Interviewer: This site mixes greasy side chains with acidic and polar groups, so a binder has to cover the former while compensating the latter for the water they lose. The target is a DUF1659 domain-containing protein from Veillonella, possibly just one domain of it, and the binder is a nanobody.

Target sequence: MADATVKEVVKIQIRLDLGDKKVKSINIGNVNPELGNADFEEVGQVMANLCAYPYKDVVRVETTTMTPQA

Starting nanobody: EVQLVESGGGVVQPGGSLRLSCAASGFTISDYAMYWYRQAAGIERELIASINPGGSTHYVDSVKGRFTISRDNSENTMYLQMNSLRAEDTGLYYCATLIIGRGRGNMVWGQGTLVTVSS

Predicted starting complex, target first:
């Protein structure tokens, strides 16, 4: 436990409004885990601006893997 | 200061046409995705059409083939050409854009322009 290898993986899912209550999701893996929620919202807003769909929200998923030595 | 002003709404008969305009100030419309929303009585605003900086467009099924979004970058103005209008197209039409800044972005809305389709 004191010697466990810790790996953090942060993924985000940017959700865009397609109209008619439909949503498009863009998944981005391996993002910098030190970034905050406001940084990911800005990424989502930039992505929406490049697409023809309005930004809706962003989902942050954190996965922490603790691998025991030996 | 970012502003959007819609115009071109009015009363038309079914099967008629209207062209809405969305004049923008305080930003360059070719740098942002631009949207048209529609609000019928008792319903939340709904996206109906959009155009991105590259000129790619999206339409919801209920308007596809009848409505055309476009823009004139030299006039900093977006348009919605509405053909084959139906009674269900009646509503308040808004243009909108998302202005990107620190923290949450801000949707900027126009005041809306009323479209009434009636016999």
């Amino acid at each position: 436990m004191a010697d466990a290898t810790v790996k953090e993986v942060v993924k985000i899912q940017i959700r865009l409004d397609l109209g008619d209550k439909k949503v498009k999701s863009i998944n981005i893996g391996n993002v910098n885990p030190e970034l905050g929620n406001a940084d990911f919202e800005e990424v989502g807003q930039v992505m929406a601006n490049l697409c023809a769909y309005p930004y809706k929200d962003v989902v942050r998923v954190e996965t922490t893997t603790m691998t025991p030595q030996a | 200061e970012v502003q959007l002003v819609e115009s071109g709404g009015g009363v038309v008969q079914p099967g008629g046409s209207l062209r809405l305009s969305c004049a923008a100030s305080g930003f360059t419309i070719s740098d942002y995705a631009m949207y048209w929303y529609r609000q019928a009585a008792g319903i939340e605003r709904e996206l109906i059409a959009s155009i991105n900086p590259g000129g790619s467009t999206h339409y919801v099924d209920s308007v596809k083939g009848r409505f055309t979004i476009s823009r004139d970058n030299s006039e900093n103005t977006m348009y919605l050409q509405m053909n084959s209008l139906r009674a269900e197209d009646t509503g308040l039409y808004y243009c909108a854009t998302l202005i990107i800044g620190r923290g949450r972005g801000n949707m900027v809305w126009g005041q809306g322009t009323l479209v009434t389709v009636s016999s």

Where do they meet?

Designer: The structures and binding effects here are all model predictions, not experimental findings. Numbering is sequential along each chain, without an antibody scheme. The nanobody's binding loops, CDR1 to CDR3, meet a target helix bearing Q45 and N49 and the following loop, A52 to Y55. Its framework lies against target L18 to D20. Each candidate is compared with the parent sequence, the best design so far.

Interviewer: Is binding lost with L98Q+G105N?

Designer: No, predicted binding improves, and both CDR3 substitutions enter the parent sequence. L98 rests against target Q45 and Y55, whereas Q98 lies against P54 and Y55 and hydrogen-bonds to the Y55 backbone, which a leucine side chain cannot do. Position 105 loses its backbone bond to target Q45. Binder H58 also trades its bond to target L18 for bonds to C51 and Y53. This candidate alone cannot divide the credit.

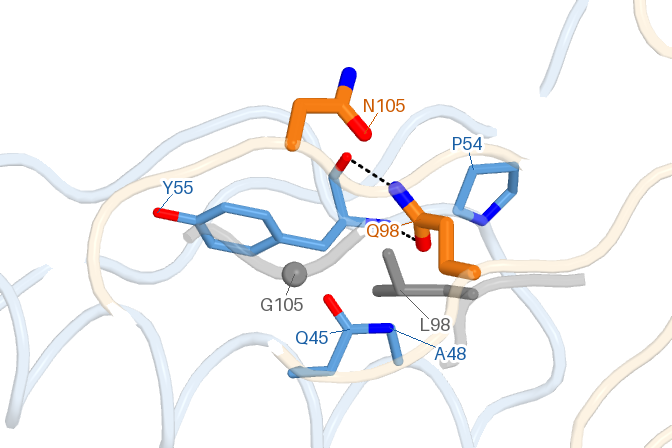
L98Q+G105N near target Q45, A48, P54 and Y55, with old side chains gray, new ones orange and target residues blue. In every panel, a dashed line is a polar contact in that particular model; a bond that most other predictions lack is treated as absent in the text.

Interviewer: H58L: good idea or bad idea for binding?

Designer: Bad idea; predicted binding drops. In CDR2, H58 touches target A52 and Y53 and hydrogen-bonds to Y53 and the C51 backbone. Leucine keeps only the packing against Y53, so the missing polar bonds probably explain the decline.

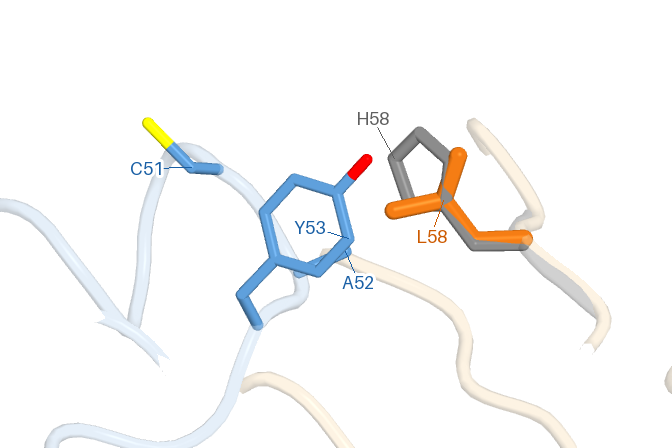
H58L beside target C51, A52 and Y53.

Interviewer: Explain how Q98F changes binding.

Designer: It erodes predicted binding severely. Phenylalanine lacks the amide that bonds to the target's Y55 backbone. That is a plausible cause, but no reliable pose emerges to show the new contacts.

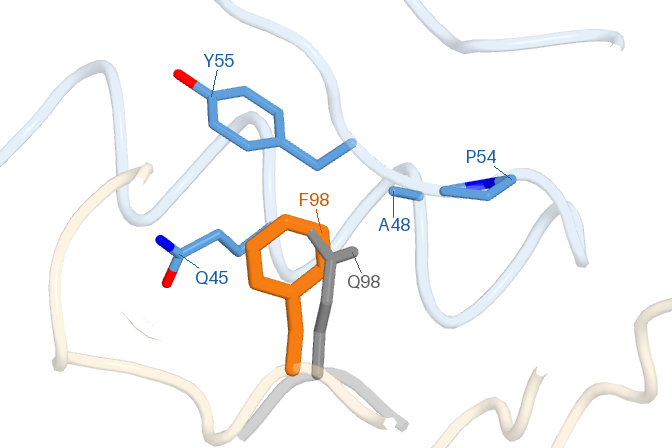
Q98F with target Q45, A48, P54 and Y55.

Interviewer: Is binding lost with Q98W?

Designer: Yes, modelled binding declines. Tryptophan can donate a hydrogen bond, but its bulky ring may not reproduce glutamine's fit against target P54 and Y55. Its placement is too uncertain to tell.

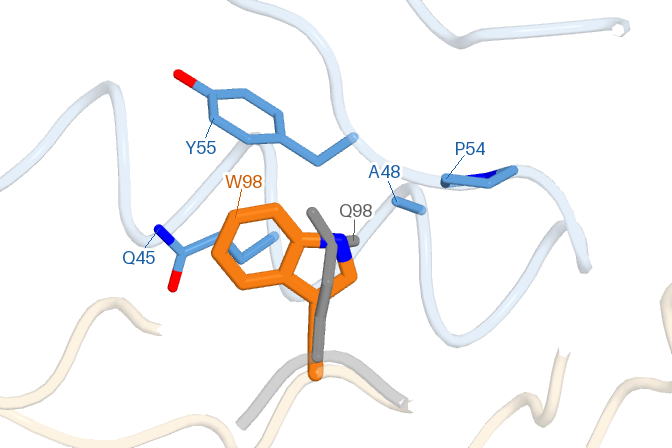
Q98W with target Q45, A48, P54 and Y55.

Interviewer: Is S56I a good idea or a bad one?

Designer: A good one: predicted affinity rises, and I56 joins the parent sequence. Serine at this CDR2 position grazes target A52, and isoleucine grazes both L50 and A52. Binder N52 gains a bond to the target's N49 backbone, while binder A33 stops packing against N49. A nonpolar side chain may suit these nonpolar neighbors, though direct contact is light.

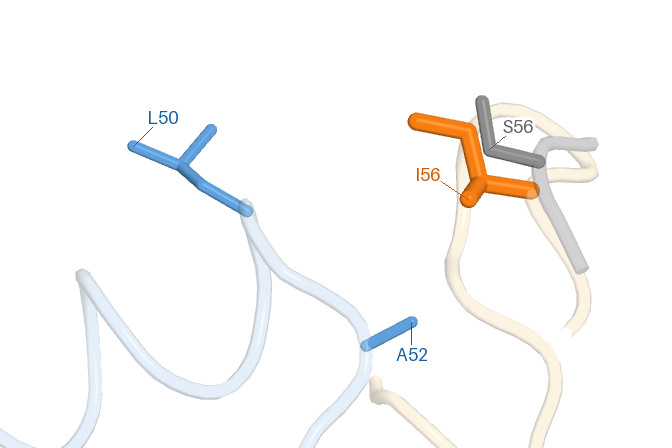
S56I beside target L50 and A52.

Interviewer: Briefly, what does the reversion N105G do?

Designer: It leaves computed binding about as is, so N105 stays. Asparagine only brushes target E41, Y55 and K56, and glycine makes no lasting contact. This suggests that Q98 supplies most of the gain from the earlier pair.

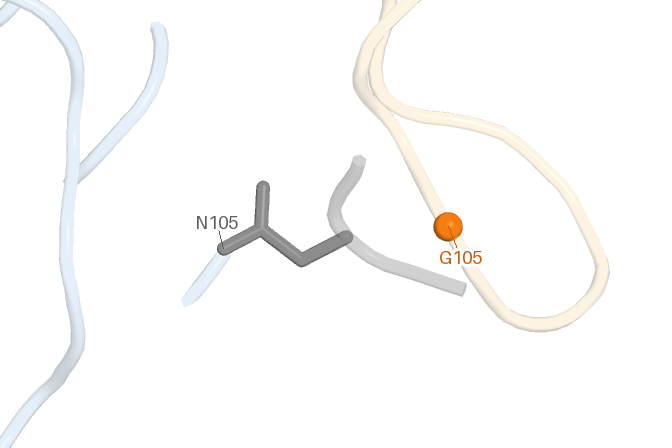
N105G, with the old binder laid onto the new pose and no target residue close enough to draw.

Interviewer: Does binding suffer with D31T?

Designer: No, it's predicted to be preserved. Aspartate and threonine both just skim target N49 from CDR1, so the charge here seems to matter little. The parent sequence keeps D31.

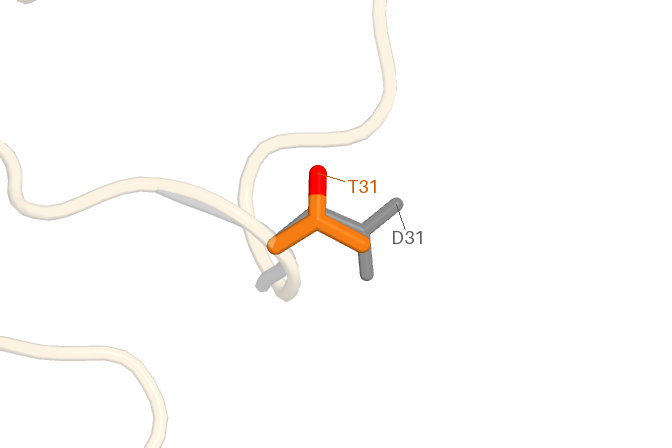
D31T, with no target residue near enough to show.

Interviewer: S50T: good or bad for binding?

Designer: Neither, really. Predicted binding holds steady, and S50 stays in CDR2. Both side chains offer a hydroxyl that bonds to the target's A52 backbone. Threonine adds packing against A52, as does binder I56, without a clear benefit.

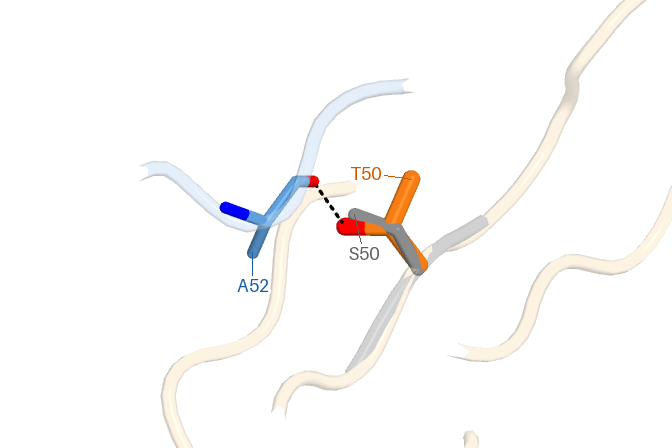
S50T beside target A52.

Interviewer: How does D31N change binding?

Designer: Expected binding is essentially unchanged, and the substitution is not kept. Asparagine has the same glancing contact with target N49 as aspartate. Like threonine, it points to a tolerant position at the rim.

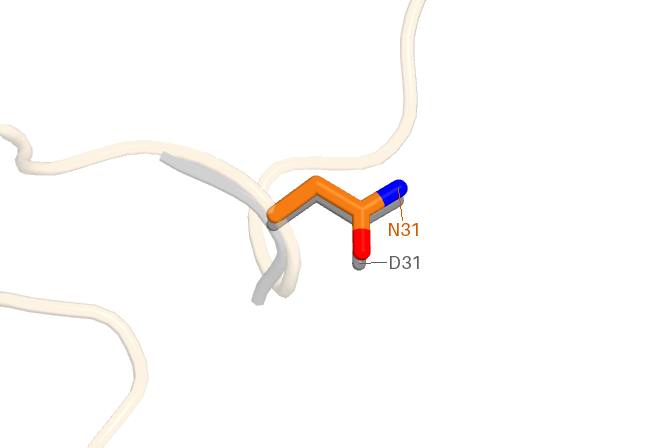
D31N, with no target residue within drawing range.

Interviewer: Is binding lost with I56L?

Designer: No, modelled binding is preserved. Where isoleucine grazes target L50 and A52, leucine settles against C51 and A52, and binder Y32 gains contact with target Q45. Either nonpolar shape seems to serve, and the parent sequence retains I56.

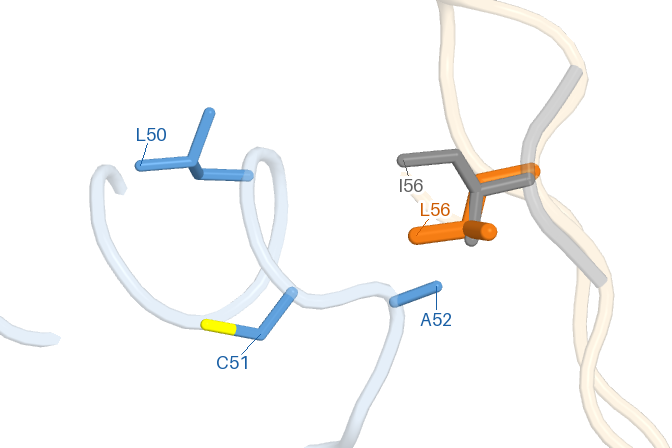
I56L beside target L50, C51 and A52.

Interviewer: Y35F+S50D: good idea or bad?

Designer: Bad idea; predicted binding drops sharply. In CDR1, F35 still lies against target Y53 and P54 but lacks the hydroxyl that bonds to the Y53 backbone. D50 touches target A52 without serine's bond to its backbone. Binder N52 and H58 lose their bonds to target N49 and C51, respectively, and new backbone bonds from binder D31 and G101 apparently don't compensate. Burying aspartate's charge may add a cost, but neither substitution can be blamed alone.

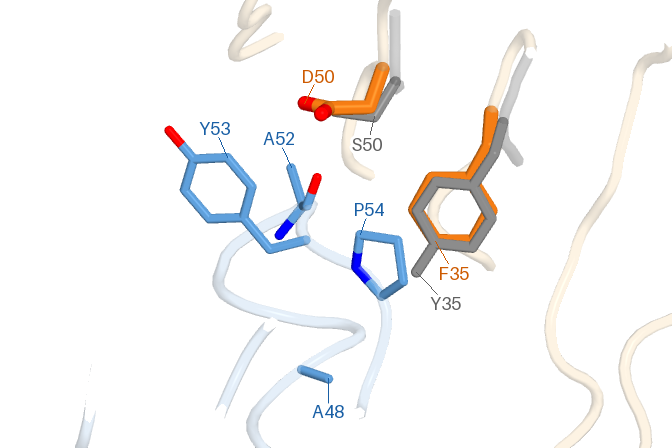
Y35F+S50D with target A48, A52, Y53 and P54.

Interviewer: Sum up the effect of Q98I.

Designer: It greatly weakens predicted binding, and the complex has no dependable geometry. Isoleucine is close to glutamine in size, but its branched, nonpolar side chain cannot bond to the target's Y55 backbone. Excess bulk is therefore unlikely to be the only problem at this position.

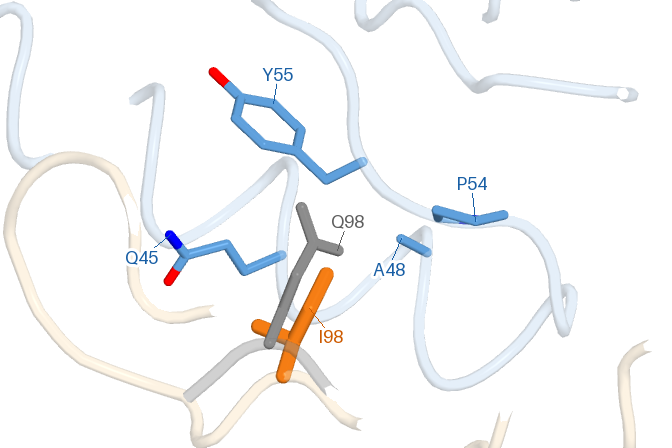
Q98I with target Q45, A48, P54 and Y55.

Interviewer: Is binding lost with G101L?

Designer: No, the prediction is a gain, and L101 enters the parent sequence. Neither residue holds a steady contact with the target, so direct contacts don't explain it. Binder N105 does gain a backbone hydrogen bond to target E41. Replacing a flexible glycine may favor a useful CDR3 shape, but that is an inference.

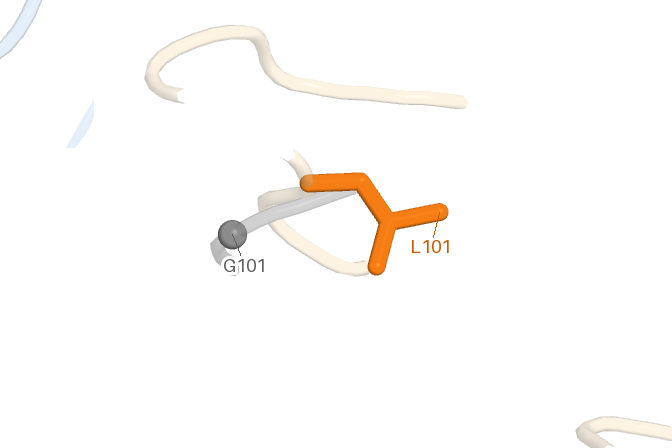
G101L, with no target residue close enough to draw.

Interviewer: Is Q98A a good or bad idea?

Designer: Bad; computed binding falls steeply. In the current parent sequence, Q98 lies against target P54 and Y55, bonds to the Y55 backbone, and uses its own backbone to bond to target Q45. Alanine merely brushes Q45, and is presumably too short to bridge the helix and the loop.

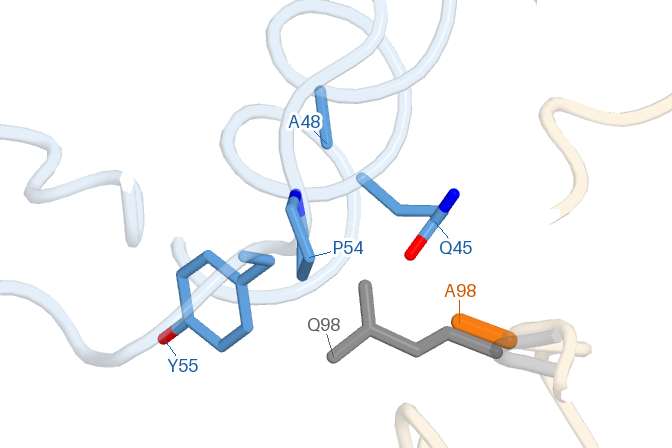
Q98A with target Q45, A48, P54 and Y55.

Interviewer: Explain briefly how Y35M+I56A changes binding.

Designer: It erodes predicted binding heavily. Methionine removes the ring and hydroxyl with which Y35 engages target Y53 and P54, while alanine shortens a side chain now resting on target A52. No trustworthy pose results, and the two effects cannot be separated.

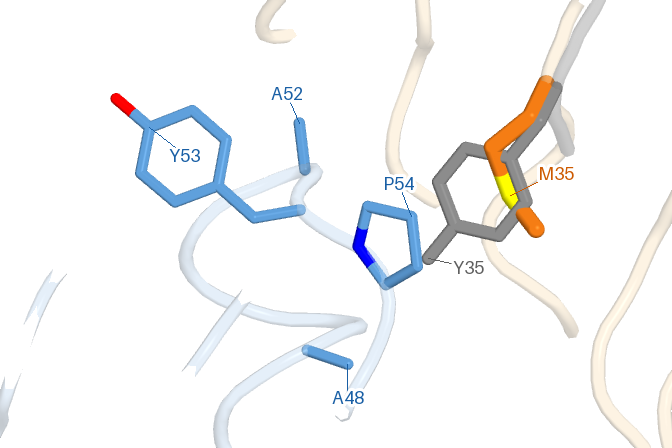
Y35M with target A48, A52, Y53 and P54.

Interviewer: Does I99T+I100H cost any binding?

Designer: Yes, predicted binding declines. In CDR3, I99 only grazes target Q45, but I100 lies along E41, E42 and Q45 of the helix. Neither replacement keeps a steady contact, and binder N105 loses its bond to target E41. Isoleucine may suit the carbon stems of those polar side chains, making I100H the likelier cause, though no candidate isolates it.

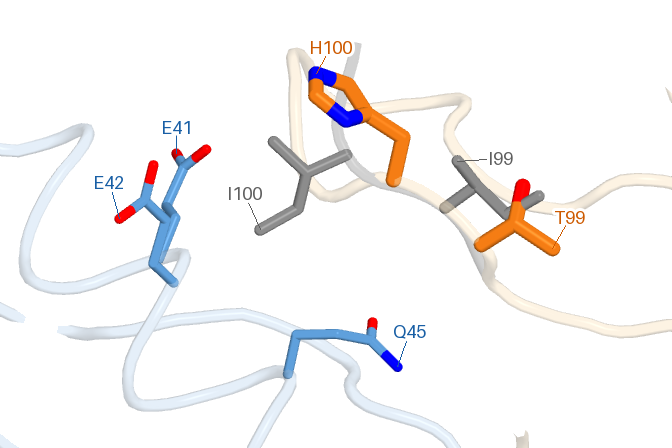
I99T+I100H beside target E41, E42 and Q45.

Interviewer: I51W+N52L: good idea or bad idea?

Designer: Bad idea; expected binding drops a long way, and the pose is uncertain. In CDR2, N52 touches target A52 and bonds to the backbone of N49 and L50, which leucine's side chain cannot do. Binder I51 hardly reaches the target, but tryptophan there could disturb the nanobody's own packing. Either or both may be responsible.

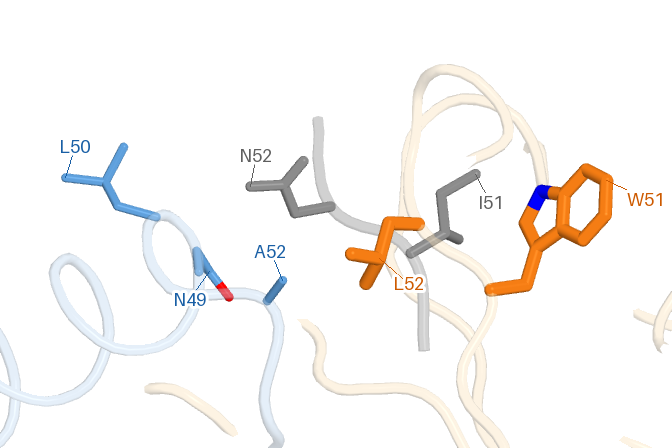
I51W+N52L beside target N49, L50 and A52.

Interviewer: Which design comes out best overall?

Designer: The one carrying S56I+L98Q+G101L+G105N. It is predicted to bind far better than the starting nanobody, with moderate confidence in the modelled interface.

Its sequence: EVQLVESGGGVVQPGGSLRLSCAASGFTISDYAMYWYRQAAGIERELIASINPGGITHYVDSVKGRFTISRDNSENTMYLQMNSLRAEDTGLYYCATQIILRGRNNMVWGQGTLVTVSS

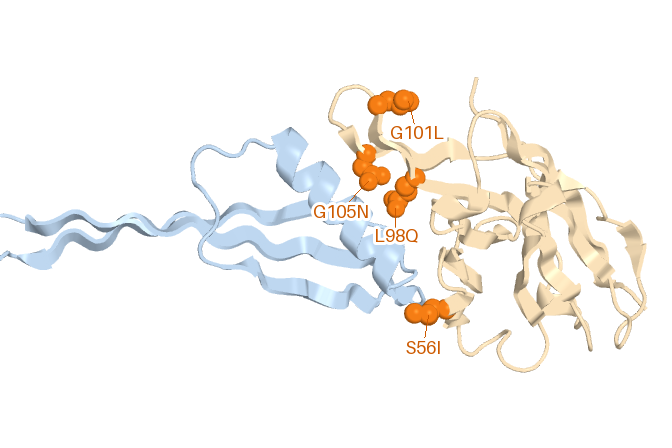
The whole final complex, with the target pale blue, the binder pale orange and side chains that differ from the start as orange spheres.

Interviewer: What does this target want from a binder?

Designer: The predictions favor polar side chains that hydrogen-bond to the target's backbone from N49 to Y55, with packing around them. The clearest cases are binder Q98, where aromatic, branched and small replacements all fare worse, and H58, where leucine does too. Binder Y35, a small hydroxyl side chain at 50, and N52 belong to the same network, although the evidence against losing them comes from paired substitutions.

Around that core, the predictions favor isoleucine or leucine at binder position 56, leucine over glycine at 101, and probably isoleucine at 100 against the helix. Positions 31 and 105 tolerate the alternatives tried. Framework L47 and V60 add packing near target G19, while binder E46 and D61 sit near the like-charged target D20, but no candidate probes these. The main thing to avoid is trading a side chain that bonds to the target's backbone for one that offers only grease or bulk.